Nanobody edits against a bacterial EndoU nuclease domain

Target, an EndoU nuclease domain-containing protein from Bacillota: MDAGGRWQKFVTNSKSQVNKWVEEGLRSGKAQFLPNNQDGSYKIITDLGETIGTRGETKIQTIVGGDGMIWTSYPIK

Starting nanobody, numbered sequentially along the chain: QVQLVESGGGLVQAGGSLRLSCAASGRNVRILFNGWFRQAPGKERDIVAAIMWIGGNTYYADSVKGRFTISRDNAKNTVYLQMNSLKPEDTAVYYCNALYRYLGSTELYNSWGQGTQVTVSS

Modelled complex:
Amino acid sequence: MDAGGRWQKFVTNSKSQVNKWVEEGLRSGKAQFLPNNQDGSYKIITDLGETIGTRGETKIQTIVGGDGMIWTSYPIK
Amino acid sequence: QVQLVESGGGLVQAGGSLRLSCAASGRNVRILFNGWFRQAPGKERDIVAAIMWIGGNTYYADSVKGRFTISRDNAKNTVYLQMNSLKPEDTAVYYCNALYRYLGSTELYNSWGQGTQVTVSS
């Protein structure tokens, strides 16, 4: 369900599809690495070139924590 | 699952160099990302450097930029951290990490190595 407002959501509820987009973003040669404002974490941003978010977003942002784990991923403008 | 084995740590004088290696093994896996992390006594584990499998995009913590280089040898399934101009504040246990998936699956997994000690004396 789309919550509207400021909520960023993928166009699908499929966990499998979201994981495919995450992998595509992480392995892309266009991936951009940026610091995050949480302890030891960083962002990986990739334009996937297709609509993945409910507000027309085409970029995926993945947050990797200082523990080396993916903390979250979501579409961004 | 991916097993990671670090090597190359040791004692070195300030200004010296070390090359850390992290050998990965596992069947039917695709590694997406490798990272080097370090943990000094009494401190949390922090990222040092990362490399993406495709394209070779890299990330470096500000404290090591220009001194450390991460690289990967795909034929040997090994990631390296070349550490130059070492300082006493680089003293830590260094851990390698891999984010990977199995072929035919979309599930993502992490593996950590056992760590290798780097000690930089003044």
């Amino acid at each position: 369900m789309d919550a509207g407002g400021r909520w960023q959501k993928f166009v699908t509820n499929s966990k499998s599809q979201v994981n495919k987009w995450v992998e595509e973003g992480l392995r892309s040669g266009k991936a951009q690495f940026l610091p995050n404002n949480q302890d030891g974490s960083y962002k990986i941003i990739t334009d996937l070139g297709e609509t993945i978010g409910t507000r027309g977003e085409t970029k995926i942002q993945t947050i990797v924590g200082g523990d080396g784990m993916i903390w979250t991923s979501y579409p961004i403008k | 699952q991916v097993q990671l084995v670090e090597s190359g740590g040791g004692l070195v004088q300030a200004g010296g160099s070390l090359r850390l290696s992290c050998a990965a093994s596992g069947r039917n896996v695709r590694i997406l990302f490798n990272g080097w992390f370090r943990q000094a006594p009494g401190k949390e584990r922090d990222i040092v450097a990362a490399i993406m499998w495709i394209g070779g995009n890299t990330y470096y913590a500000d404290s090591v930029k220009g001194r450390f280089t991460i690289s990967r040898d795909n034929a040997k399934n090994t990631v390296y951290l070349q550490m130059n101009s070492l300082k006493p504040e680089d003293t830590a246990v260094y851990y390698c990490n891999a984010l990977y998936r199995y072929l035919g699956s979309t599930e993502l997994y992490n593996s950590w190595g056992q760590g290798t000690q780097v000690t930089v004396s003044s």

All structures and rankings here are computed predictions, and none has been checked by experiment.

1. The first variant was F33→E/N57→H/N97→Y. The binder's F33 in CDR1 lay against target Y42, N57 in CDR2 touched target F33 and hydrogen-bonded to the backbone of target G29 and A31, and N97 in CDR3 only grazed target G68. It ranked far lower than the start, with no reliable binding pose. Putting a carboxylate against an aromatic surface may have been costly, but the edits could not be separated.

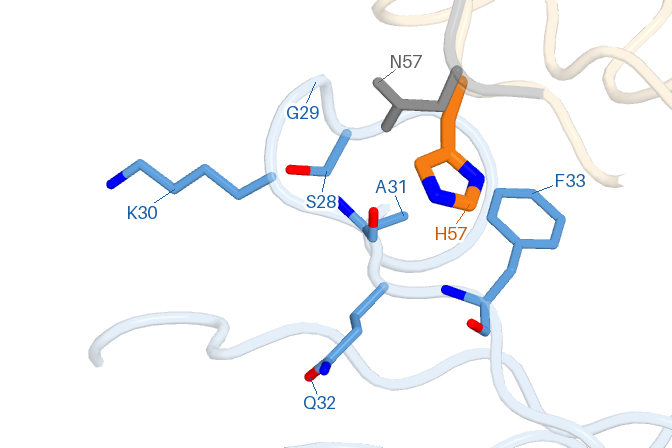
N57→H laid onto the earlier pose near target G29, A31 and F33, with the old side chain gray, the new one orange and target residues blue. These views use one predicted model apiece and draw its polar contacts as dashes; some don't hold up in repeat predictions, and the text doesn't count them.

2. M52→W replaced a CDR2 methionine that rested on target L26 and F33. The ranking was lower, and the complex could no longer be placed with confidence. Methionine can bend to fit between hydrophobic neighbors, whereas the rigid indole probably needed more room than this spot offered.

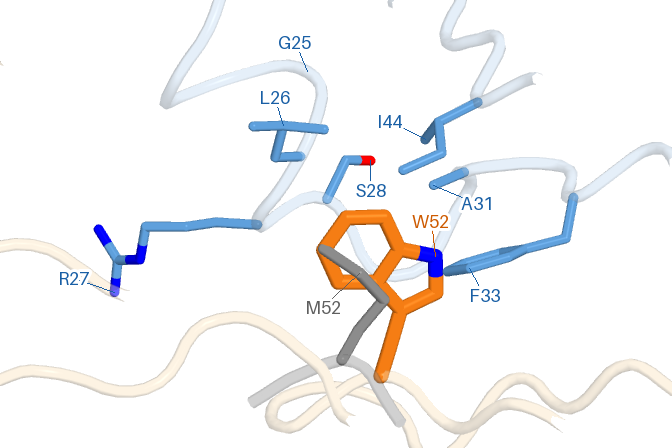
M52→W with target L26, R27, A31 and F33.

3. F33→L/Y109→R changed the CDR1 ring beside target Y42 and a CDR3 tyrosine with no consistent target contact. This variant ranked higher and became the working design. The binder's L33 touched both F33 and Y42 of the target, while R109 stayed out of steady contact. A smaller, branched side chain plausibly fitted the two rings better, although neither edit was tried alone.

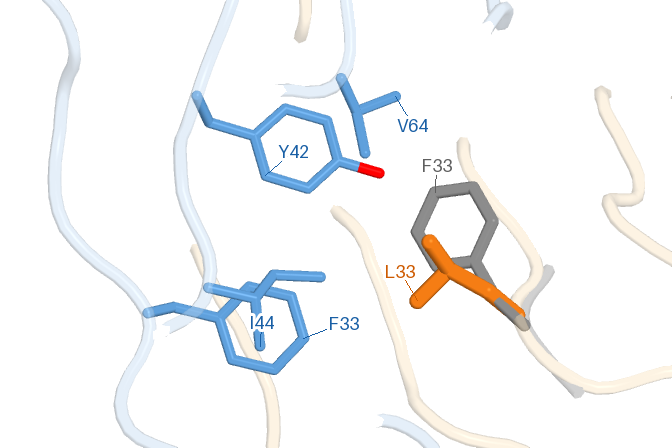
F33→L with target F33, Y42, I44 and V64.

4. L33→R put a long, charged side chain in place of the leucine contacting target F33 and Y42. It ranked far below the working design, and no dependable pose emerged. Arginine can lie against aromatic rings, but partly burying its charge in this hydrophobic patch probably cost too much.

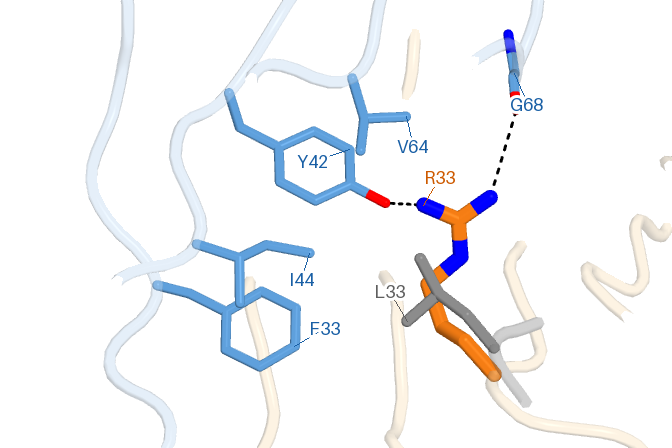
L33→R with target F33, Y42, I44 and V64.

5. L33→S/N57→I altered the same leucine and the CDR2 asparagine that bonded to the backbone of target G29 and A31. The pair ranked lower. S33 made no steady contact, and I57 lay along target G29, K30, A31 and F33 without the hydrogen bonds. The binder's R30 and L32 also picked up target R27. Serine leaving the aromatic patch uncovered was a likely cause, though I57 may have contributed.

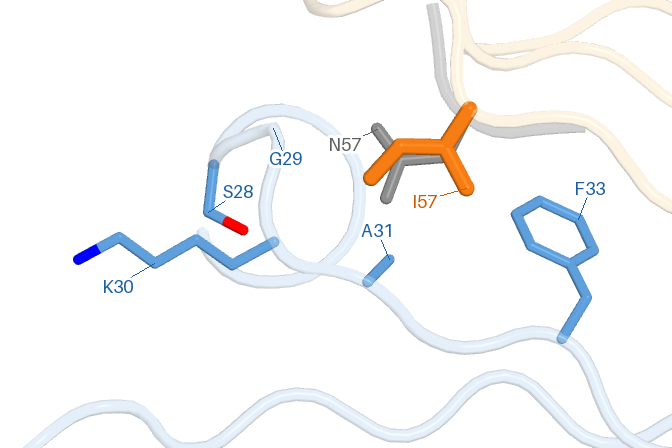
N57→I with target G29, K30, A31 and F33.

6. Next came Y59→D/L99→F/R101→L. In the working design, Y59 in CDR2 covered target F33, L34, P35 and Y42. In CDR3, L99 touched target I70 and R101 formed a salt bridge with target E23. The variant ranked far lower and its placement was uncertain. Leucine could not keep the salt bridge and aspartate was a poor match for a nonpolar surface, so there were several possible causes.

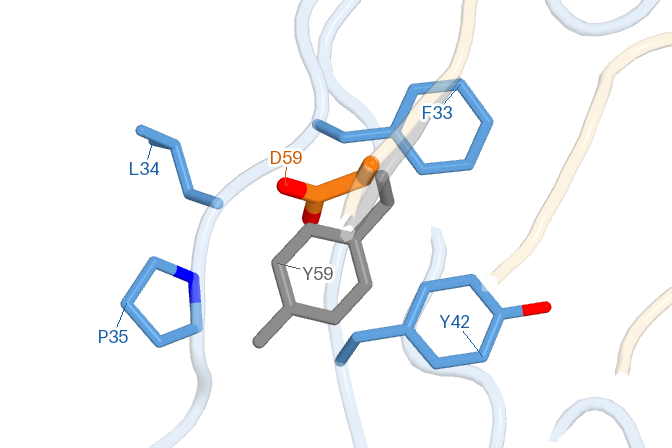
Y59→D laid onto the earlier pose beside target F33, L34, P35 and Y42.

7. L33→R/Y59→D/N97→Y changed two binder residues that touched target F33 and Y42, plus the asparagine at the edge of target G68. Its rank was far lower, with no trustworthy pose. Since L33→R had caused a large drop by itself, this said little about the other two edits.

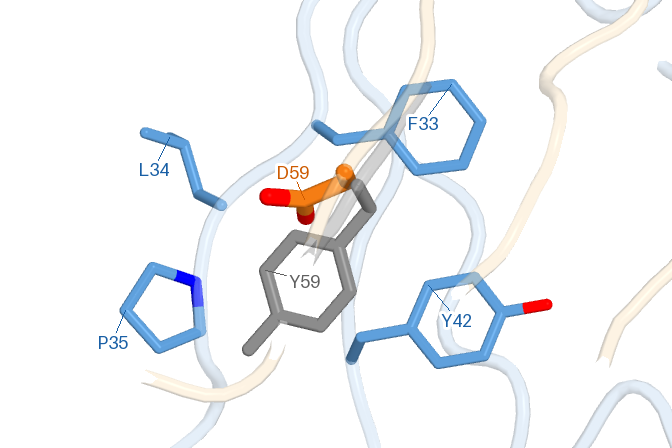
Y59→D laid onto the earlier pose, with target F33, L34, P35 and Y42 drawn.

8. N57→L/L99→E replaced the asparagine bonded to the target's G29 and A31 backbone and the leucine against target I70. The design ranked far lower, and the prediction did not settle on a binding mode. A charge beside an isoleucine may have been unfavorable, but the lost hydrogen bonds or the shape of L57 could also have mattered.

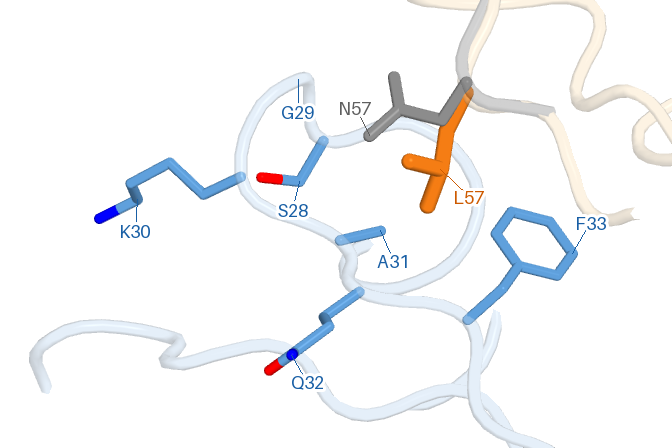
N57→L laid onto the earlier pose near target G29, A31 and F33.

9. A50→F enlarged a small CDR2 residue that touched target Y42. This ranked lower. The new ring reached target F33, Y42 and V64, but the binder's I47, M52 and N57 lost contact with target G40, A31 and F33, respectively. The added bulk seemed to push its neighbors off the surface, offsetting its own gains.

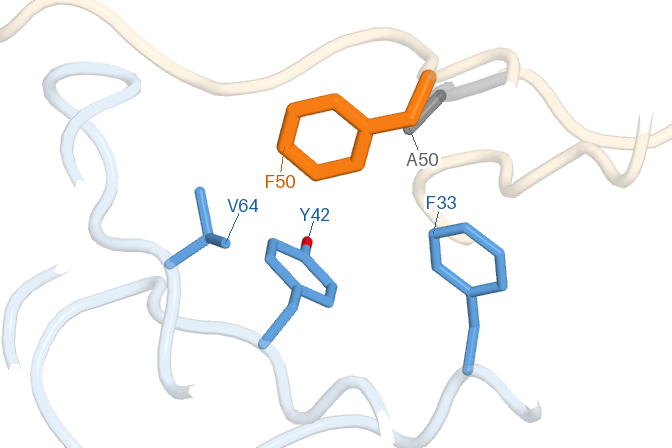
A50→F with target F33, Y42 and V64.

10. L99→A/L108→N changed two CDR3 leucines, both touching target I70, with L108 also against target V22. The result ranked far lower and had no reliable pose. A shorter side chain at one site and a polar one at the other probably stripped hydrophobic cover from these aliphatic residues, though each edit's share was unknown.

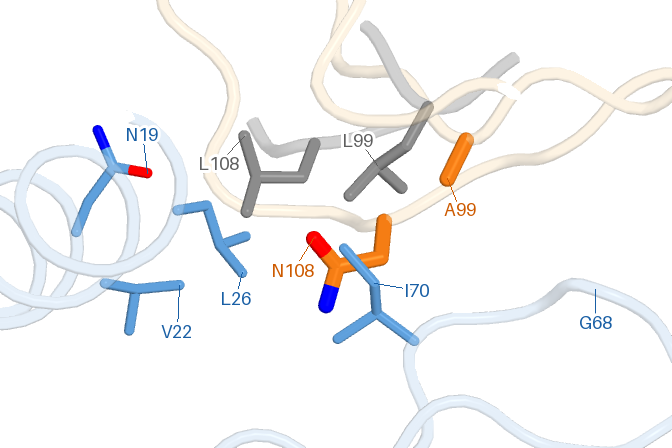
L99→A/L108→N with target N19, V22, L26 and I70.

11. Y59→K swapped the CDR2 tyrosine spanning target F33, L34, P35 and Y42 for lysine. It ranked about level with the working design and was not kept. K59 still touched target F33 and Y42, the binder's R30 and L32 gained target R27, and A50 gained target F33. Lysine's methylene chain could plausibly stand in for part of the ring while leaving its charge in solvent.

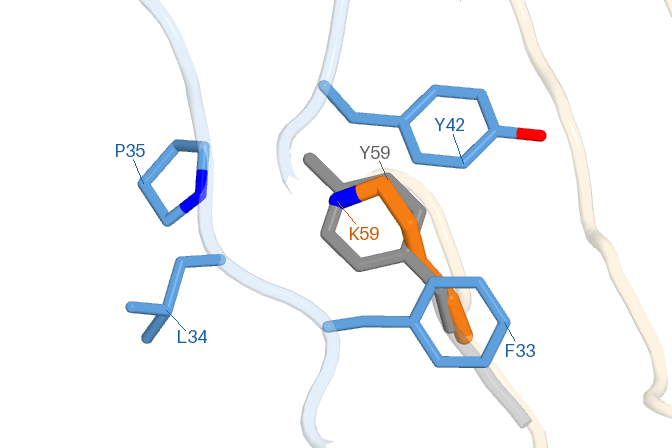
Y59→K with target F33, L34, P35 and Y42.

12. L32→F placed a ring where a CDR1 leucine met E23 and L26 on the target helix. The variant came out ranked lower. F32 kept those contacts and, along with the binder's R30, reached target R27. In CDR3, however, T106 lost target K20 and L108 lost target V22. The larger residue may have shifted the binder along the helix at the expense of that loop.

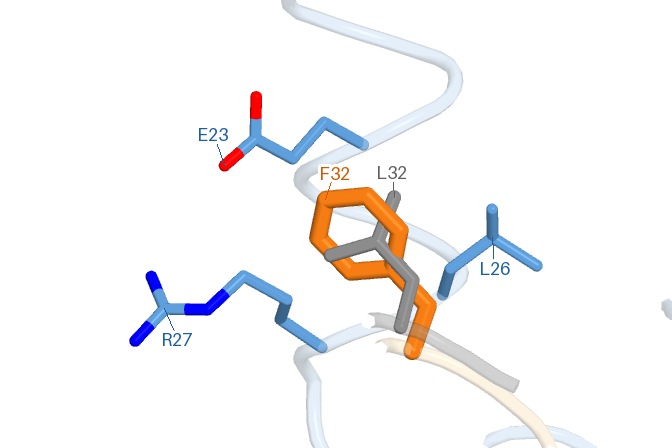
L32→F with target E23, L26 and R27.

13. I54→W changed a CDR2 isoleucine that leaned on target R27. It ranked lower. Tryptophan touched the same arginine and gained no other partner, so the contacts did not explain the drop.

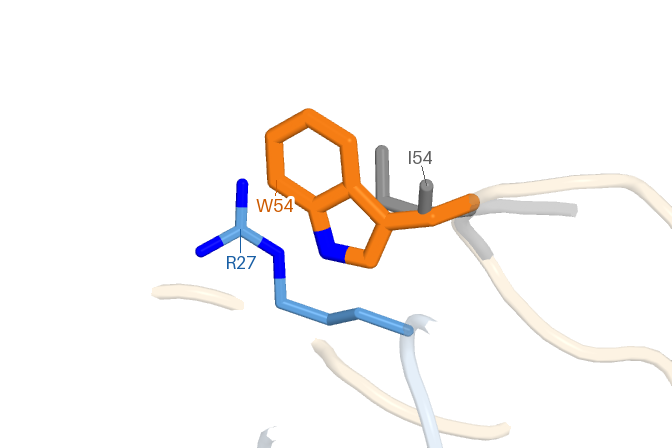
I54→W beside target R27.

14. L32→I/T58→Y/L99→G edited the leucine on target E23 and L26, a CDR2 threonine that just brushed target F33, and the leucine on target I70. The combination ranked far lower, with no convincing pose. Glycine removed a hydrophobic side chain and may have loosened CDR3, but the other edits could not be cleared.

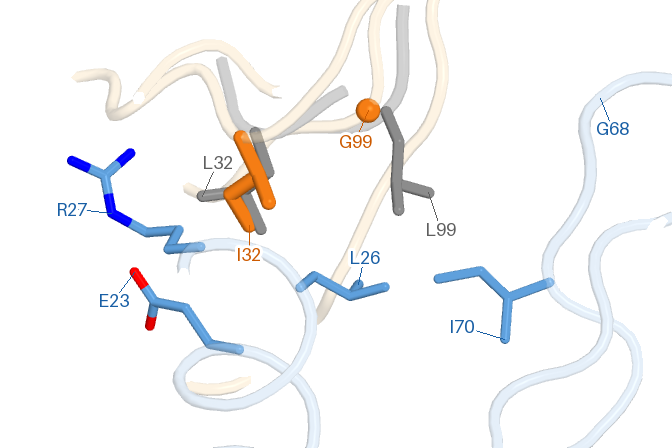
L32→I/L99→G with target E23, L26, R27 and I70.

15. M52→T/I54→D/N57→V reworked CDR2. M52 had touched target L26, R27, A31 and F33, I54 had touched target R27, and N57 had lain against target F33 while bonding to the G29 and A31 backbone. The variant ranked higher and took over as the working design. T52 contacted target F33, V57 contacted target G29 and F33, and D54 had no steady partner. The binder's R30 gained target R27, and A50 gained target F33. Compact side chains may have let the loop seat better, though no single edit could be credited. The N57 hydrogen bonds were evidently dispensable in this setting.

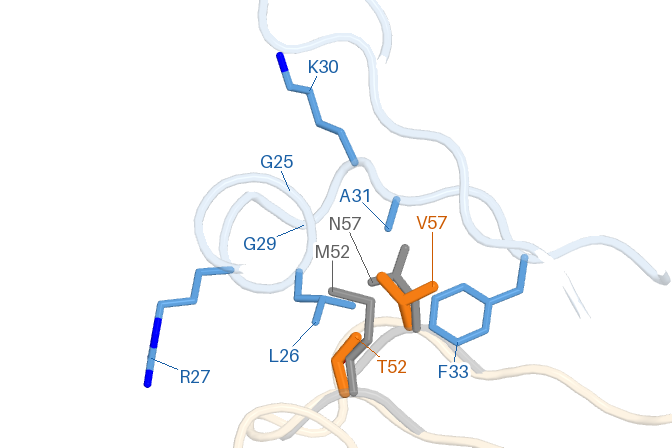
M52→T/N57→V with target L26, G29, A31 and F33.

16. R30→L/R101→Y removed two binder arginines. R30 in CDR1 lay against target R27 despite their like charges, and R101 was salt-bridged to target E23. This ranked far lower and gave no dependable pose. Any relief from repulsion was perhaps outweighed by losing the salt bridge, which would fit the earlier variant containing R101→L.

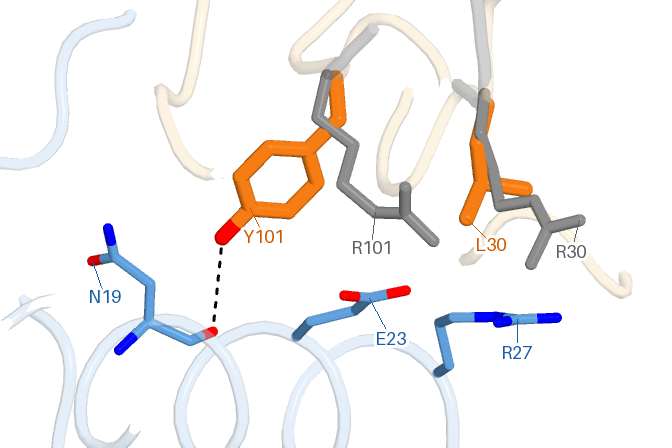
R30→L/R101→Y with target N19, E23 and R27.

17. L33→P/L108→F replaced the CDR1 leucine against target F33 and the CDR3 leucine against target N19 and V22. The ranking was far lower, and the binder's position became uncertain. Proline could have distorted the CDR1 backbone, and phenylalanine could have crowded the target helix.

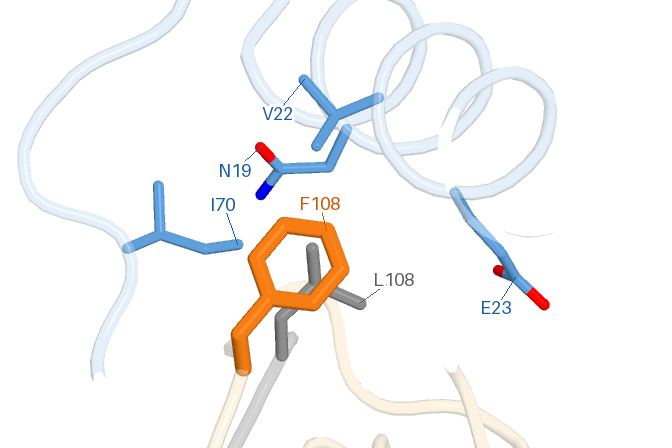
L108→F with target N19, V22, E23 and I70.

18. N110→G removed a CDR3 side chain that rested on target G68 and M69. The variant ranked higher and was kept. G110 formed a main-chain hydrogen bond with the backbone of target D67. The binder's L32 gained target R27 and L33 gained target L26 and Y42, while F37, D46 and Y59 lost target G66, G40 and P35, respectively. Glycine probably let the two backbones approach closely, with a small adjustment across the interface.

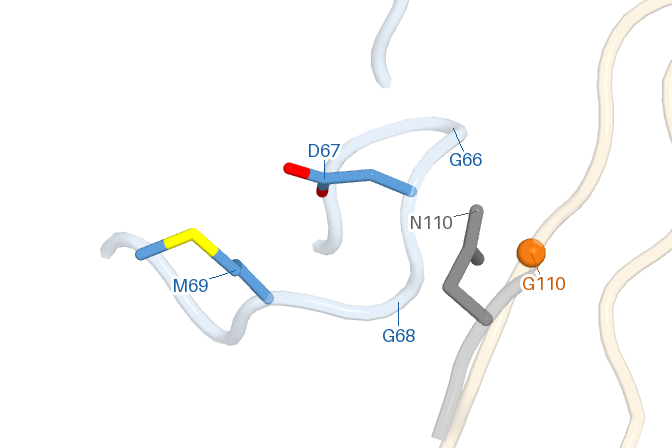
N110→G with target G66, D67, G68 and M69.

That variant was the best overall. It carried F33→L/M52→T/I54→D/N57→V/Y109→R/N110→G, ranked far higher than the start and had a confidently predicted interface.

Final nanobody: QVQLVESGGGLVQAGGSLRLSCAASGRNVRILLNGWFRQAPGKERDIVAAITWDGGVTYYADSVKGRFTISRDNAKNTVYLQMNSLKPEDTAVYYCNALYRYLGSTELRGSWGQGTQVTVSS

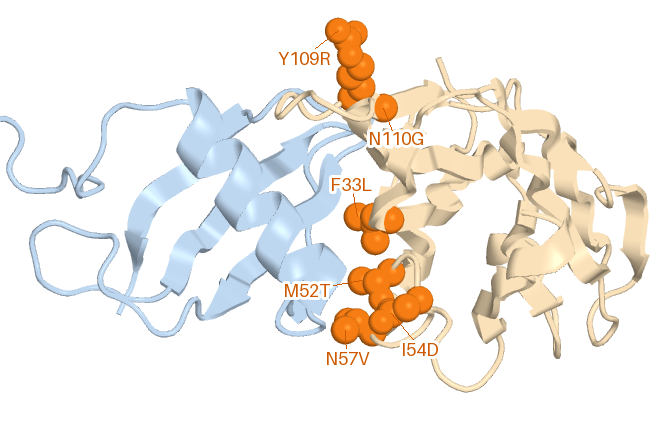
The final complex, with the target pale blue, the binder pale orange and side chains that differ from the start as orange spheres.

For this target, the predictions favored modest, mostly nonpolar side chains over the patch formed by its L26, F33 and Y42. Binder L33 touched all of these in the final model, supported by A50, T52 and V57. Arginine at 33 and bulky aromatics at 50 or 52 ranked lower as single edits. Position 59 was more forgiving and accepted tyrosine or lysine.

Along the target helix, the predictions favored leucine over phenylalanine at binder position 32 and gave no reason to choose tryptophan at 54. The best design retained R101 paired with target E23, L108 against target V22, and L99, which ended up on target Y42, V64 and G66. Every variant changing those three binder residues ranked far lower, but always with other edits present, so the case for keeping each was suggestive only.

At the target's G66 to G68 loop, the predictions favored close backbone contact, with glycine at binder position 110 bonding to target D67. In the final model, binder N97 also hydrogen-bonded to target Y42 and G66, and framework F37, R45 and W112 met target G40. Overall, the predictions favored a close fit with the E23 salt bridge intact, and disfavored buried charge at 33 and large rings added only to gain contact.